Side-chain changes in a minibinder for a bS18 acetyltransferase

The binding site on the Desulfobulbaceae [ribosomal protein bS18]-alanine N-acetyltransferase posed a mixed chemical problem: a strand offered backbone hydrogen bonds, a helix offered nonpolar surface, and acidic and basic side chains lay close together. A 67-residue minibinder was mutated against this site, with each step compared with the parent sequence, the best design up to that point. All structures and binding outcomes were computed, and none was measured.

Target sequence: MIPADLDEVLRLEAENPSPWSREDIEREIGRYDRILYVTVDETLGVIVGWCCCRFLDDQAELLKIAVLGSMRRRGVASGLLTLLLEYLAGRGVQALYLEVRSRNFPALRFYRKHGFAEVGRRRRYYFSPDDDAIVLERDFAQ

Starting binder sequence: QRIERRELPMRAAGAAGASGPPYRVRMYRNLEPQPLEELLRSPSRSPAEQRRDEPDLLVERVRARLQ

Computed backbone of the complex, before any changes:
């Protein structure tokens, strides 16, 4: 990753309740079978969103998707996710998975809008505070 | 390491009338392949918010499909 991109992603991450560290992001970029997207606002020339996805065989997992707080409600997250879903489908991926806190209702609504469905639940998976993980799936098969 | 970098156009829904400011996506991808069996034996876990150790979701899904 270009060093300037990493610095801007870290700035964006600082707004999140559970930010990835520089070391975490560098480790992910260096890992095998990862895709990272950063979204640039071409007018401002700054990064306004990013996501990280992993592959294993014909399956994928969305590990992170985040948008700069001042850029919310402009469809950046939806546009980014749509581009990722199109790429995965074009690569022959069969399904995209993710885990999300059961109490994160805005995120659950967002994913359901994009064709994700609940396929599992991990009880008391998260802590501080305790919460279940909902396992969501975007199936690319008919 | 071999890192692929590609540029992609993106438009965001929600701009009134004509679309809002154009967005561009920069994609990064590691191109060094690793055999599937190696990946299944040494699963990597993403950084995550505070969570308990559990089996790697993706490894479990893939192993189930291969059986």
């Amino acid at each position: 990753m270009i060093p300037a991109d990493l610095d801007e992603v870290l700035r964006l991450e600082a707004e999140n309740p559970s930010p990835w560290s520089r070391e975490d992001i560098e480790r992910e970029i260096g890992r095998y079978d990862r895709i990272l997207y950063v979204t640039v606002d071409e007018t401002l020339g700054v990064i306004v969103g990013w996501c990280c996805c992993r592959f294993l065989d014909d399956q994928a997992e969305l590990l992170k998707i985040a948008v700069l707080g001042s850029m919310r409600r402009r469809g950046v997250a939806s546009g980014l996710l749509t581009l990722l879903l199109e790429y995965l489908a074009g690569r022959g991926v069969q399904a995209l998975y993710l885990e999300v806190r059961s109490r994160n209702f805005p995120a659950l609504r967002f994913y359901r809008k994009h064709g994700f469905a609940e396929v599992g639940r991990r009880r008391r998976y998260y802590f501080s505070p305790d919460d279940d993980a909902i396992v969501l799936e975007r199936d690319f098969a008919q | 390491q071999r890192i692929e970098r590609r540029e992609l156009p993106m438009r965001a829904a929600g701009a009134a009338g004509a679309s809002g400011p154009p967005y561009r996506v920069r994609m990064y991808r590691n191109l060094e392949p690793q055999p599937l069996e190696e990946l299944l034996r040494s699963p990597s876990r993403s950084p995550a918010e505070q969570r308990r150790d559990e089996p790697d979701l993706l490894v479990e899904r893939v192993r189930a499909r291969l059986q």

The first step, R61Q, replaced an arginine in the binder's second helix that lay against target Tyr97 and hydrogen-bonded to it. Applied to the parent sequence, the mutation was predicted to be binding-neutral and was not kept. Glutamine preserved both interactions, suggesting that the charge was dispensable.

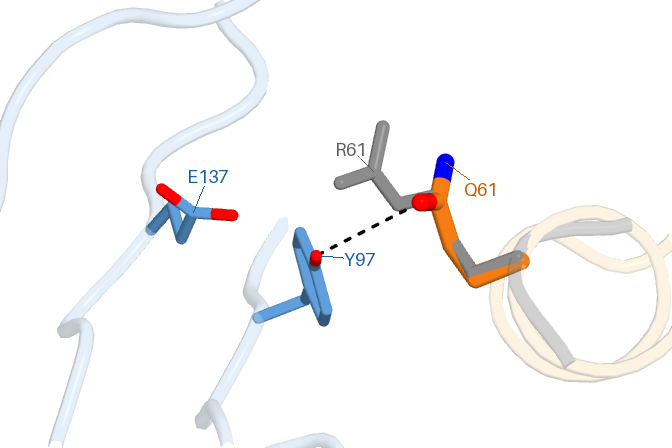
R61Q beside target Tyr97 and Glu137, with the old side chain gray, the new one orange and target residues blue. Here and below, any dashes link polar atoms that lie close in one sampled model; the text goes by what most predictions agree on, which may be fewer bonds.

P9R changed a binder loop proline that grazed target Leu83. Carrying it, the modelled complex appeared as stable as that of the parent sequence, which was retained. The arginine only brushed target Glu42, so neither residue seemed to contribute much.

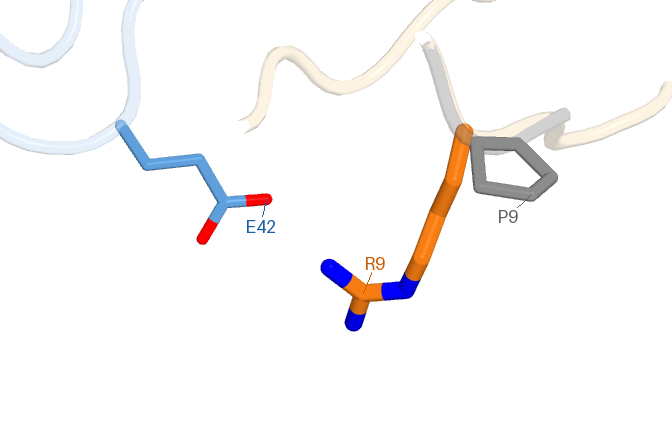
P9R near target Glu42.

S44V replaced a loop serine that hydrogen-bonded to target Arg34 and, through its backbone, to target Arg54. By prediction this was likely a wash, and serine stayed. Valine scarcely reached Arg34, which suggested that the serine's bonds brought little net benefit.

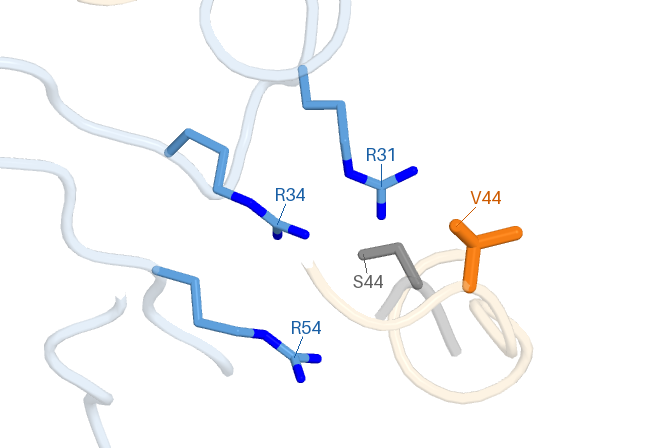
S44V with target Arg31, Arg34 and Arg54.

The next step combined the loop mutations P21M, Y23S, E49V and R52Q. Binder Pro21 had little contact, whereas Tyr23 rested on target Thr39, Asp41, Val48, Met71 and Val76. Binder Glu49 and Arg52 formed salt bridges with target Arg101 and Asp130, respectively. Binding was computed for the variant, and the result was a loss relative to the parent sequence. It could not be placed reliably on the target and was dropped. Losing the aromatic ring or the charge pairs could have been responsible.

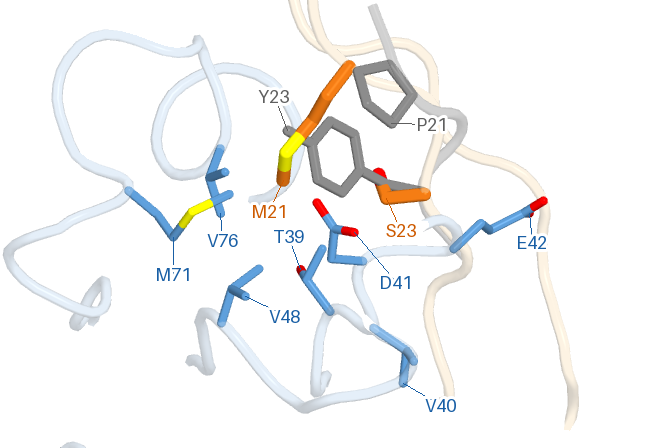
Y23S and P21M with target Thr39, Asp41, Met71 and Val76.

P22A, V25Y, Q50D and L57E also came together. Binder loop residues Pro22 and Gln50 made backbone hydrogen bonds with target Glu42 and Phe127, respectively. Val25, in the binder's second strand, touched target Tyr37 and Leu83, and Leu57, in its second helix, touched target Glu99 and Val135. What the set produced was tighter predicted binding, and all four entered the parent sequence. Tyr25 spread across target Thr39, Gly79, Leu80 and Leu83, while Glu57 paired with target Arg122. Asp50 kept its backbone bond, and Ala22 had no stable contact. Nearby, binder Leu8 settled onto target Tyr37 and Leu83 as binder Met10 lost contacts. Broader packing and the new salt bridge plausibly helped, but no mutation was isolated.

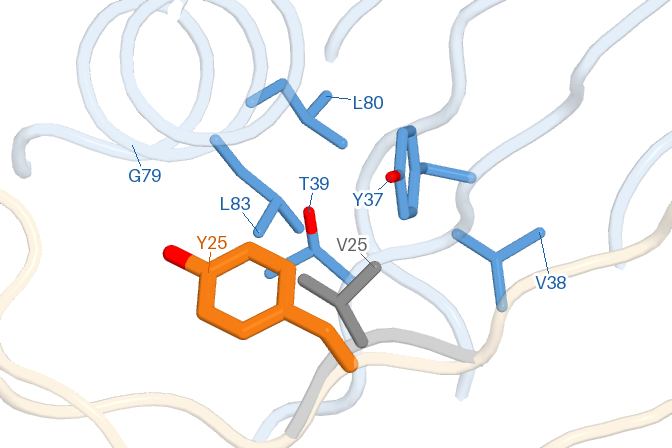
V25Y with target Tyr37, Thr39, Gly79, Leu80 and Leu83.

Y25L, Q34E, L58F and L66E altered that tyrosine along with a loop glutamine lying on target Tyr32 and two leucines in the second helix. Binder Leu58 sat against target Arg54, Leu56, Gln59 and Ala60, while binder Leu66 skimmed target Asp57. Applied to the parent sequence, the set was predicted to disfavor binding and was discarded. Glu34 gained a salt bridge to target Arg31 and Phe58 added target Phe55, but Leu25 reached only target Tyr37 and Leu83, and Glu66 faced the like-charged Asp57. Reduced packing at position 25 or that repulsion may have outweighed the gains.

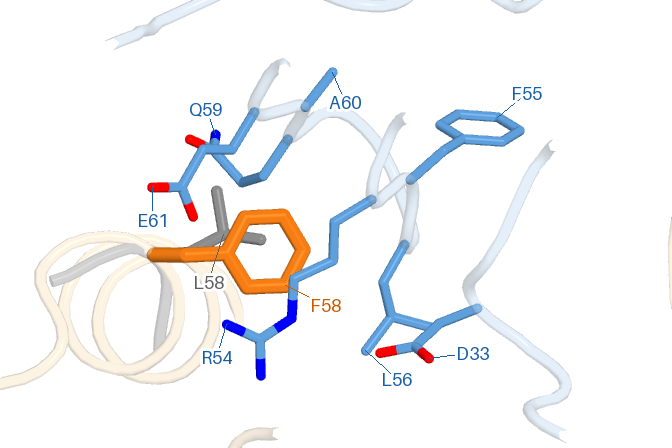
L58F with target Arg54, Phe55, Leu56, Gln59 and Ala60.

P47I replaced a loop proline resting on target Trp20, Asp24 and Glu28. With isoleucine, the computed complex appeared as stable as before, and the parent sequence stood. The same target residues remained covered, so either nonpolar side chain apparently served.

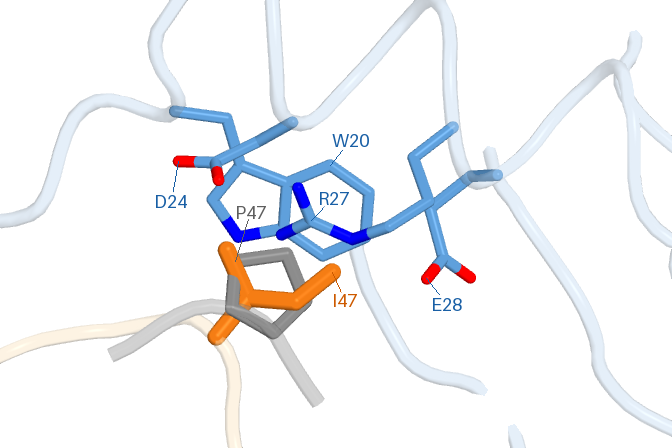
P47I with target Trp20, Asp24, Arg27 and Glu28.

Y28R changed a second-strand tyrosine that contacted target Met1, Leu36 and Val38, hydrogen-bonded to target Asp5, and shared a backbone bond with Leu36. The prediction marked it as likely a large setback, and it was rejected. No dependable binding arrangement emerged. Although arginine could in principle pair with Asp5, it probably could not replace a flat ring among nonpolar neighbors.

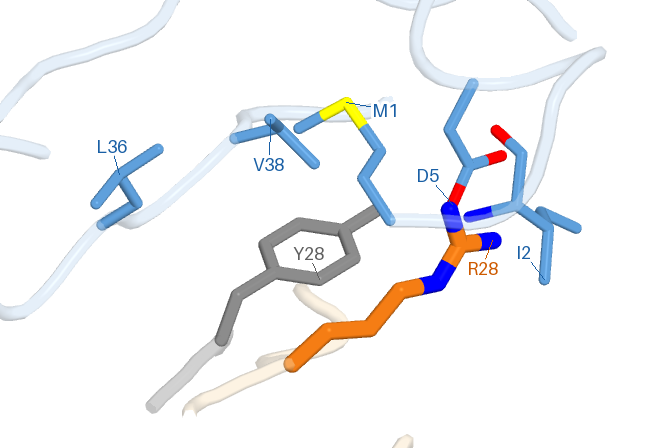
Y28R, overlaid on the earlier design's pose, with target Met1, Asp5, Leu36 and Val38.

R11Q, R24V, Y25M and R51Y replaced binder Tyr25, seated on the target helix, and three arginines. Binder Arg11 and Arg51, in loops, paired with target Glu86 and Glu99, respectively, and binder Arg24, in the second strand, with target Glu42. When binding was modelled, the result was a large loss relative to the parent sequence, which was kept. The variant had no well-defined position on the target. Removing salt bridges and aromatic packing together was a plausible cause, though their shares could not be separated.

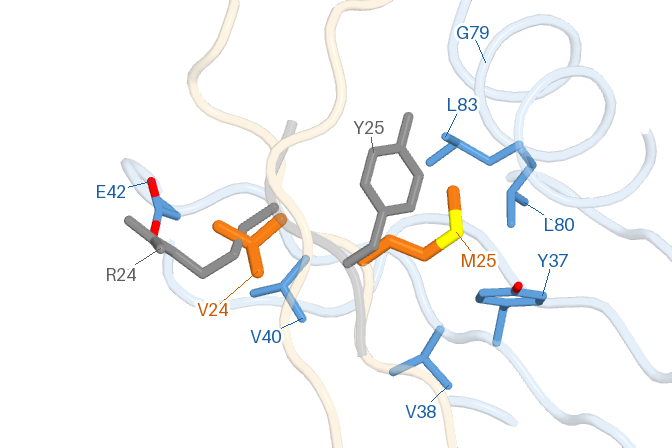
Y25M and R24V with target Val40, Glu42, Leu80 and Leu83.

Y23A replaced the loop tyrosine that lay on target Thr39, Asp41 and Val76 and hydrogen-bonded to the backbone of target Arg74. What it produced was far weaker predicted binding, so tyrosine stayed. The model found no trustworthy placement. Alanine has neither ring nor hydroxyl, and the result pointed to Tyr23 as an anchor, consistent with the earlier set containing Y23S.

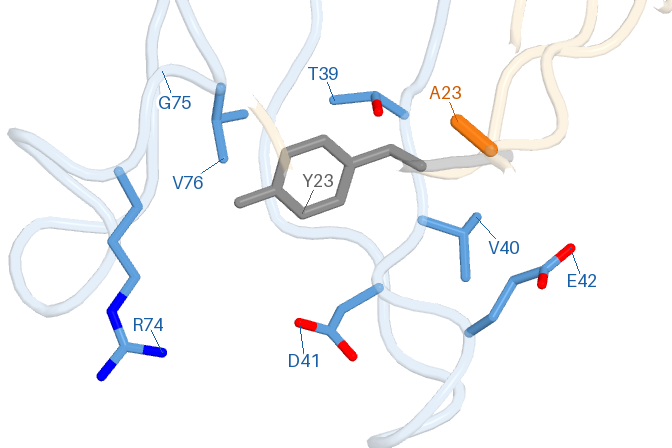
Y23A with target Thr39, Asp41, Arg74 and Val76.

R51K exchanged the loop arginine that paired with target Glu99, lay against target Tyr125 and Tyr126, and hydrogen-bonded to Tyr125. Applied to the parent sequence, it was computed to be binding-neutral and was not adopted. Lysine lost the hydrogen bond but kept the salt bridge and packing, so a long cationic side chain seemed sufficient.

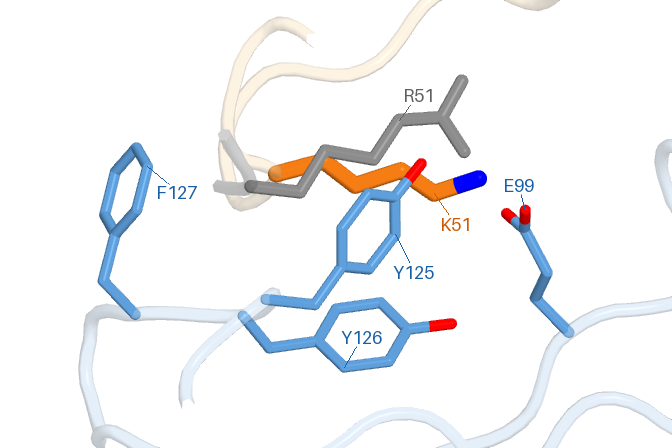
R51K with target Glu99, Tyr125 and Tyr126.

S46P changed a loop serine in marginal contact with target Leu63. Carrying it, the predicted complex appeared more stable, and the variant became the parent sequence. Proline lay against target Trp20, Asp24 and Glu28, the patch previously covered by binder Pro47. Its ring probably suited the tryptophan surface, and its restricted backbone may have lowered the cost of ordering the loop.

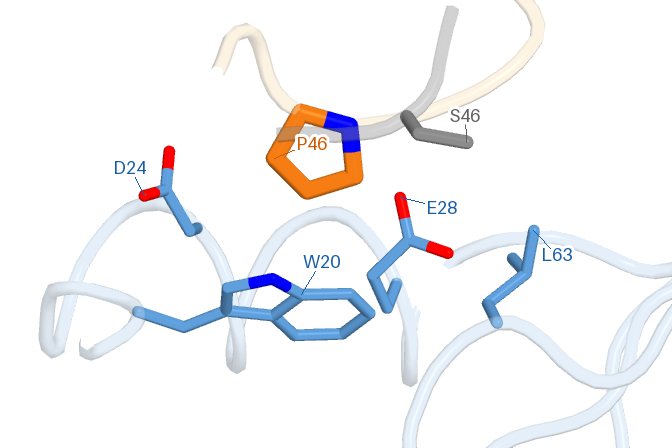
S46P with target Trp20, Asp24, Glu28 and Leu63.

L8V shortened a loop leucine that touched target Tyr37 and Leu83. For predicted binding this was likely a setback, and leucine was retained. Valine reached only Leu83, and binder Arg5 lost its salt bridge with target Asp5. Leucine's extra length seemed necessary to span both nonpolar partners.

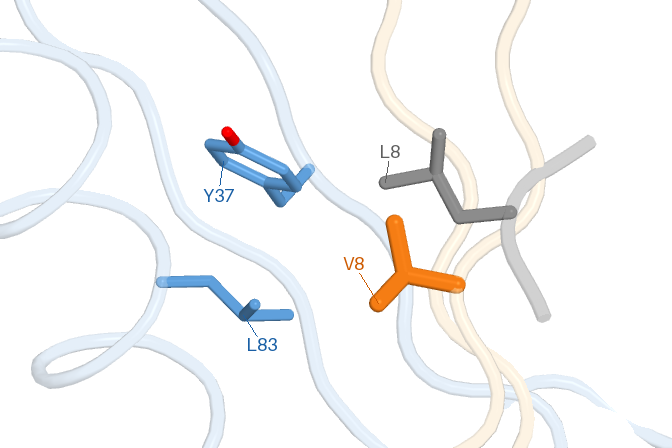
L8V with target Tyr37 and Leu83.

S44R returned to the loop serine whose backbone now hydrogen-bonded to target Arg34. Binding was computed for this variant, and the result was a gain, so the mutation joined the parent sequence. Arginine kept the backbone bond, lay along target Arg54 and formed salt bridges with target Glu61 and Glu99, although binder Arg45 lost its own pairing with Glu61. Reaching both carboxylates, which neither serine nor valine had done, probably outweighed the repulsion from Arg54.

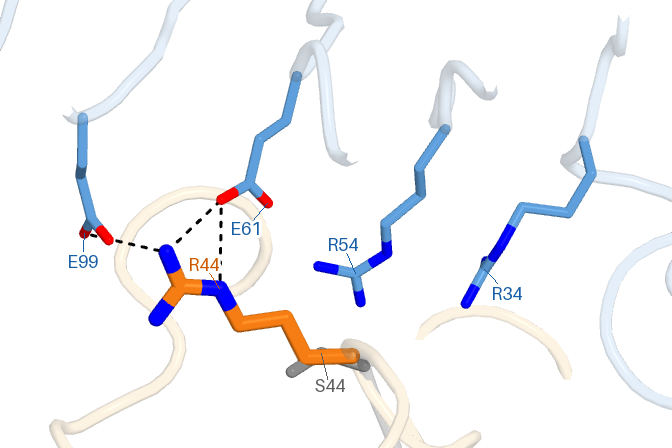
S44R with target Arg34, Arg54, Glu61 and Glu99.

S42D replaced a loop serine at the fringe of target Arg31 and Arg54. What it produced was weaker modelled binding, and it was set aside. Aspartate made a backbone hydrogen bond to Arg31 but no salt bridge, while binder Arg29 and Leu39 lost contacts elsewhere. The local contacts did not clearly explain the loss.

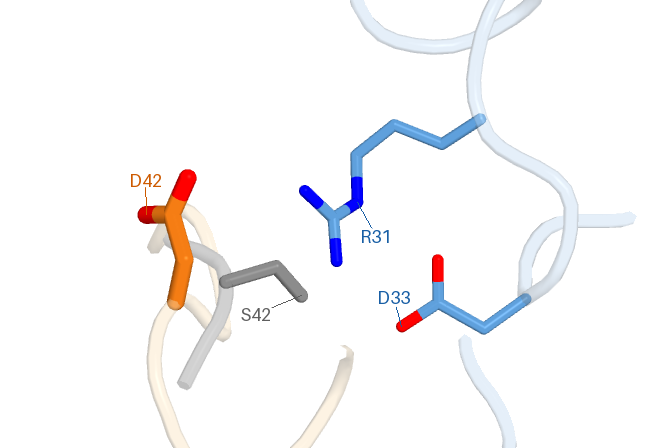
S42D with target Arg31 and Asp33.

R44Q substituted the loop arginine that bridged target Glu61 and Glu99. Applied to the parent sequence, it was predicted to disfavor binding, and arginine remained. Glutamine kept the backbone bond to target Arg34 and hydrogen-bonded to target Arg54, but both salt bridges vanished. This supported positive charge as the source of arginine's advantage.

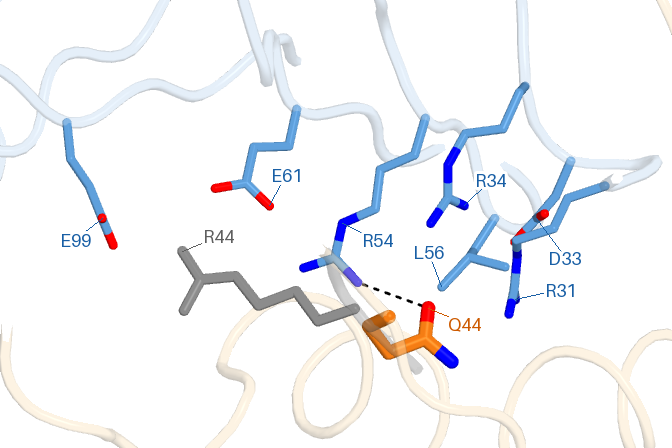
R44Q with target Arg34, Arg54, Glu61 and Glu99.

R24L changed the second-strand arginine that shared a backbone bond with target Val40 and both touched and paired with target Glu42. Carrying it, the modelled complex appeared far less stable than that of the parent sequence, which was retained. Leucine preserved the backbone bond and packing but not the salt bridge, and binder Arg29 lost contacts farther along the strand. The charge pair may have helped hold the strand in place, in keeping with the earlier set containing R24V.

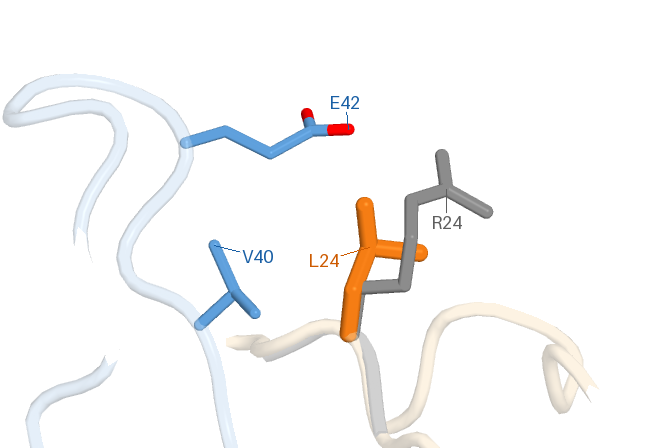
R24L with target Val40 and Glu42.

The best design overall carried P22A, V25Y, S44R, S46P, Q50D and L57E, and was predicted to bind far better than the starting binder.

Final binder sequence: QRIERRELPMRAAGAAGASGPAYRYRMYRNLEPQPLEELLRSPRRPPAEDRRDEPDELVERVRARLQ

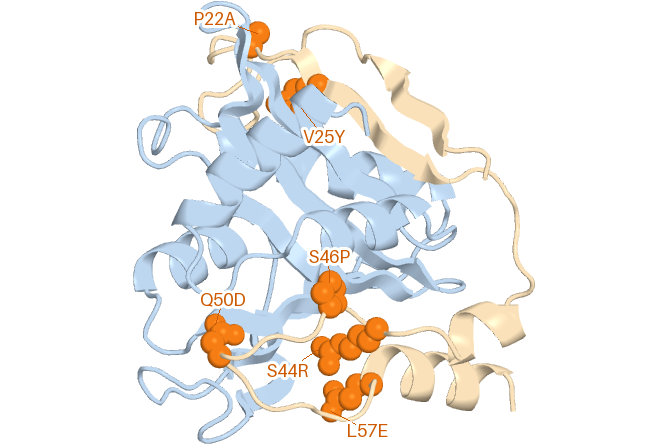
The final complex, with the target pale blue, the binder pale orange and side chains that differ from the start as orange spheres.

Taken together, the predictions favored a binder strand paired with the backbone of target Leu36, Val38 and Val40. Single mutations gave the strongest support to binder Tyr23 and Tyr28, each combining aromatic packing with a hydrogen bond, and to binder Arg24 opposite target Glu42. Also favored were leucine at binder position 8 to span target Tyr37 and Leu83, proline at 46 against target Trp20, and arginine at 44 to reach target Glu61 and Glu99. Tyrosine at 25 on the target helix and glutamate at 57 beside target Arg122 were supported only within combined changes. Binder positions 9, 47, 51 and 61 tolerated the substitutions tried. The predictions argued against removing the anchoring rings, shortening position 8, neutralizing position 24 or 44, and placing aspartate at position 42.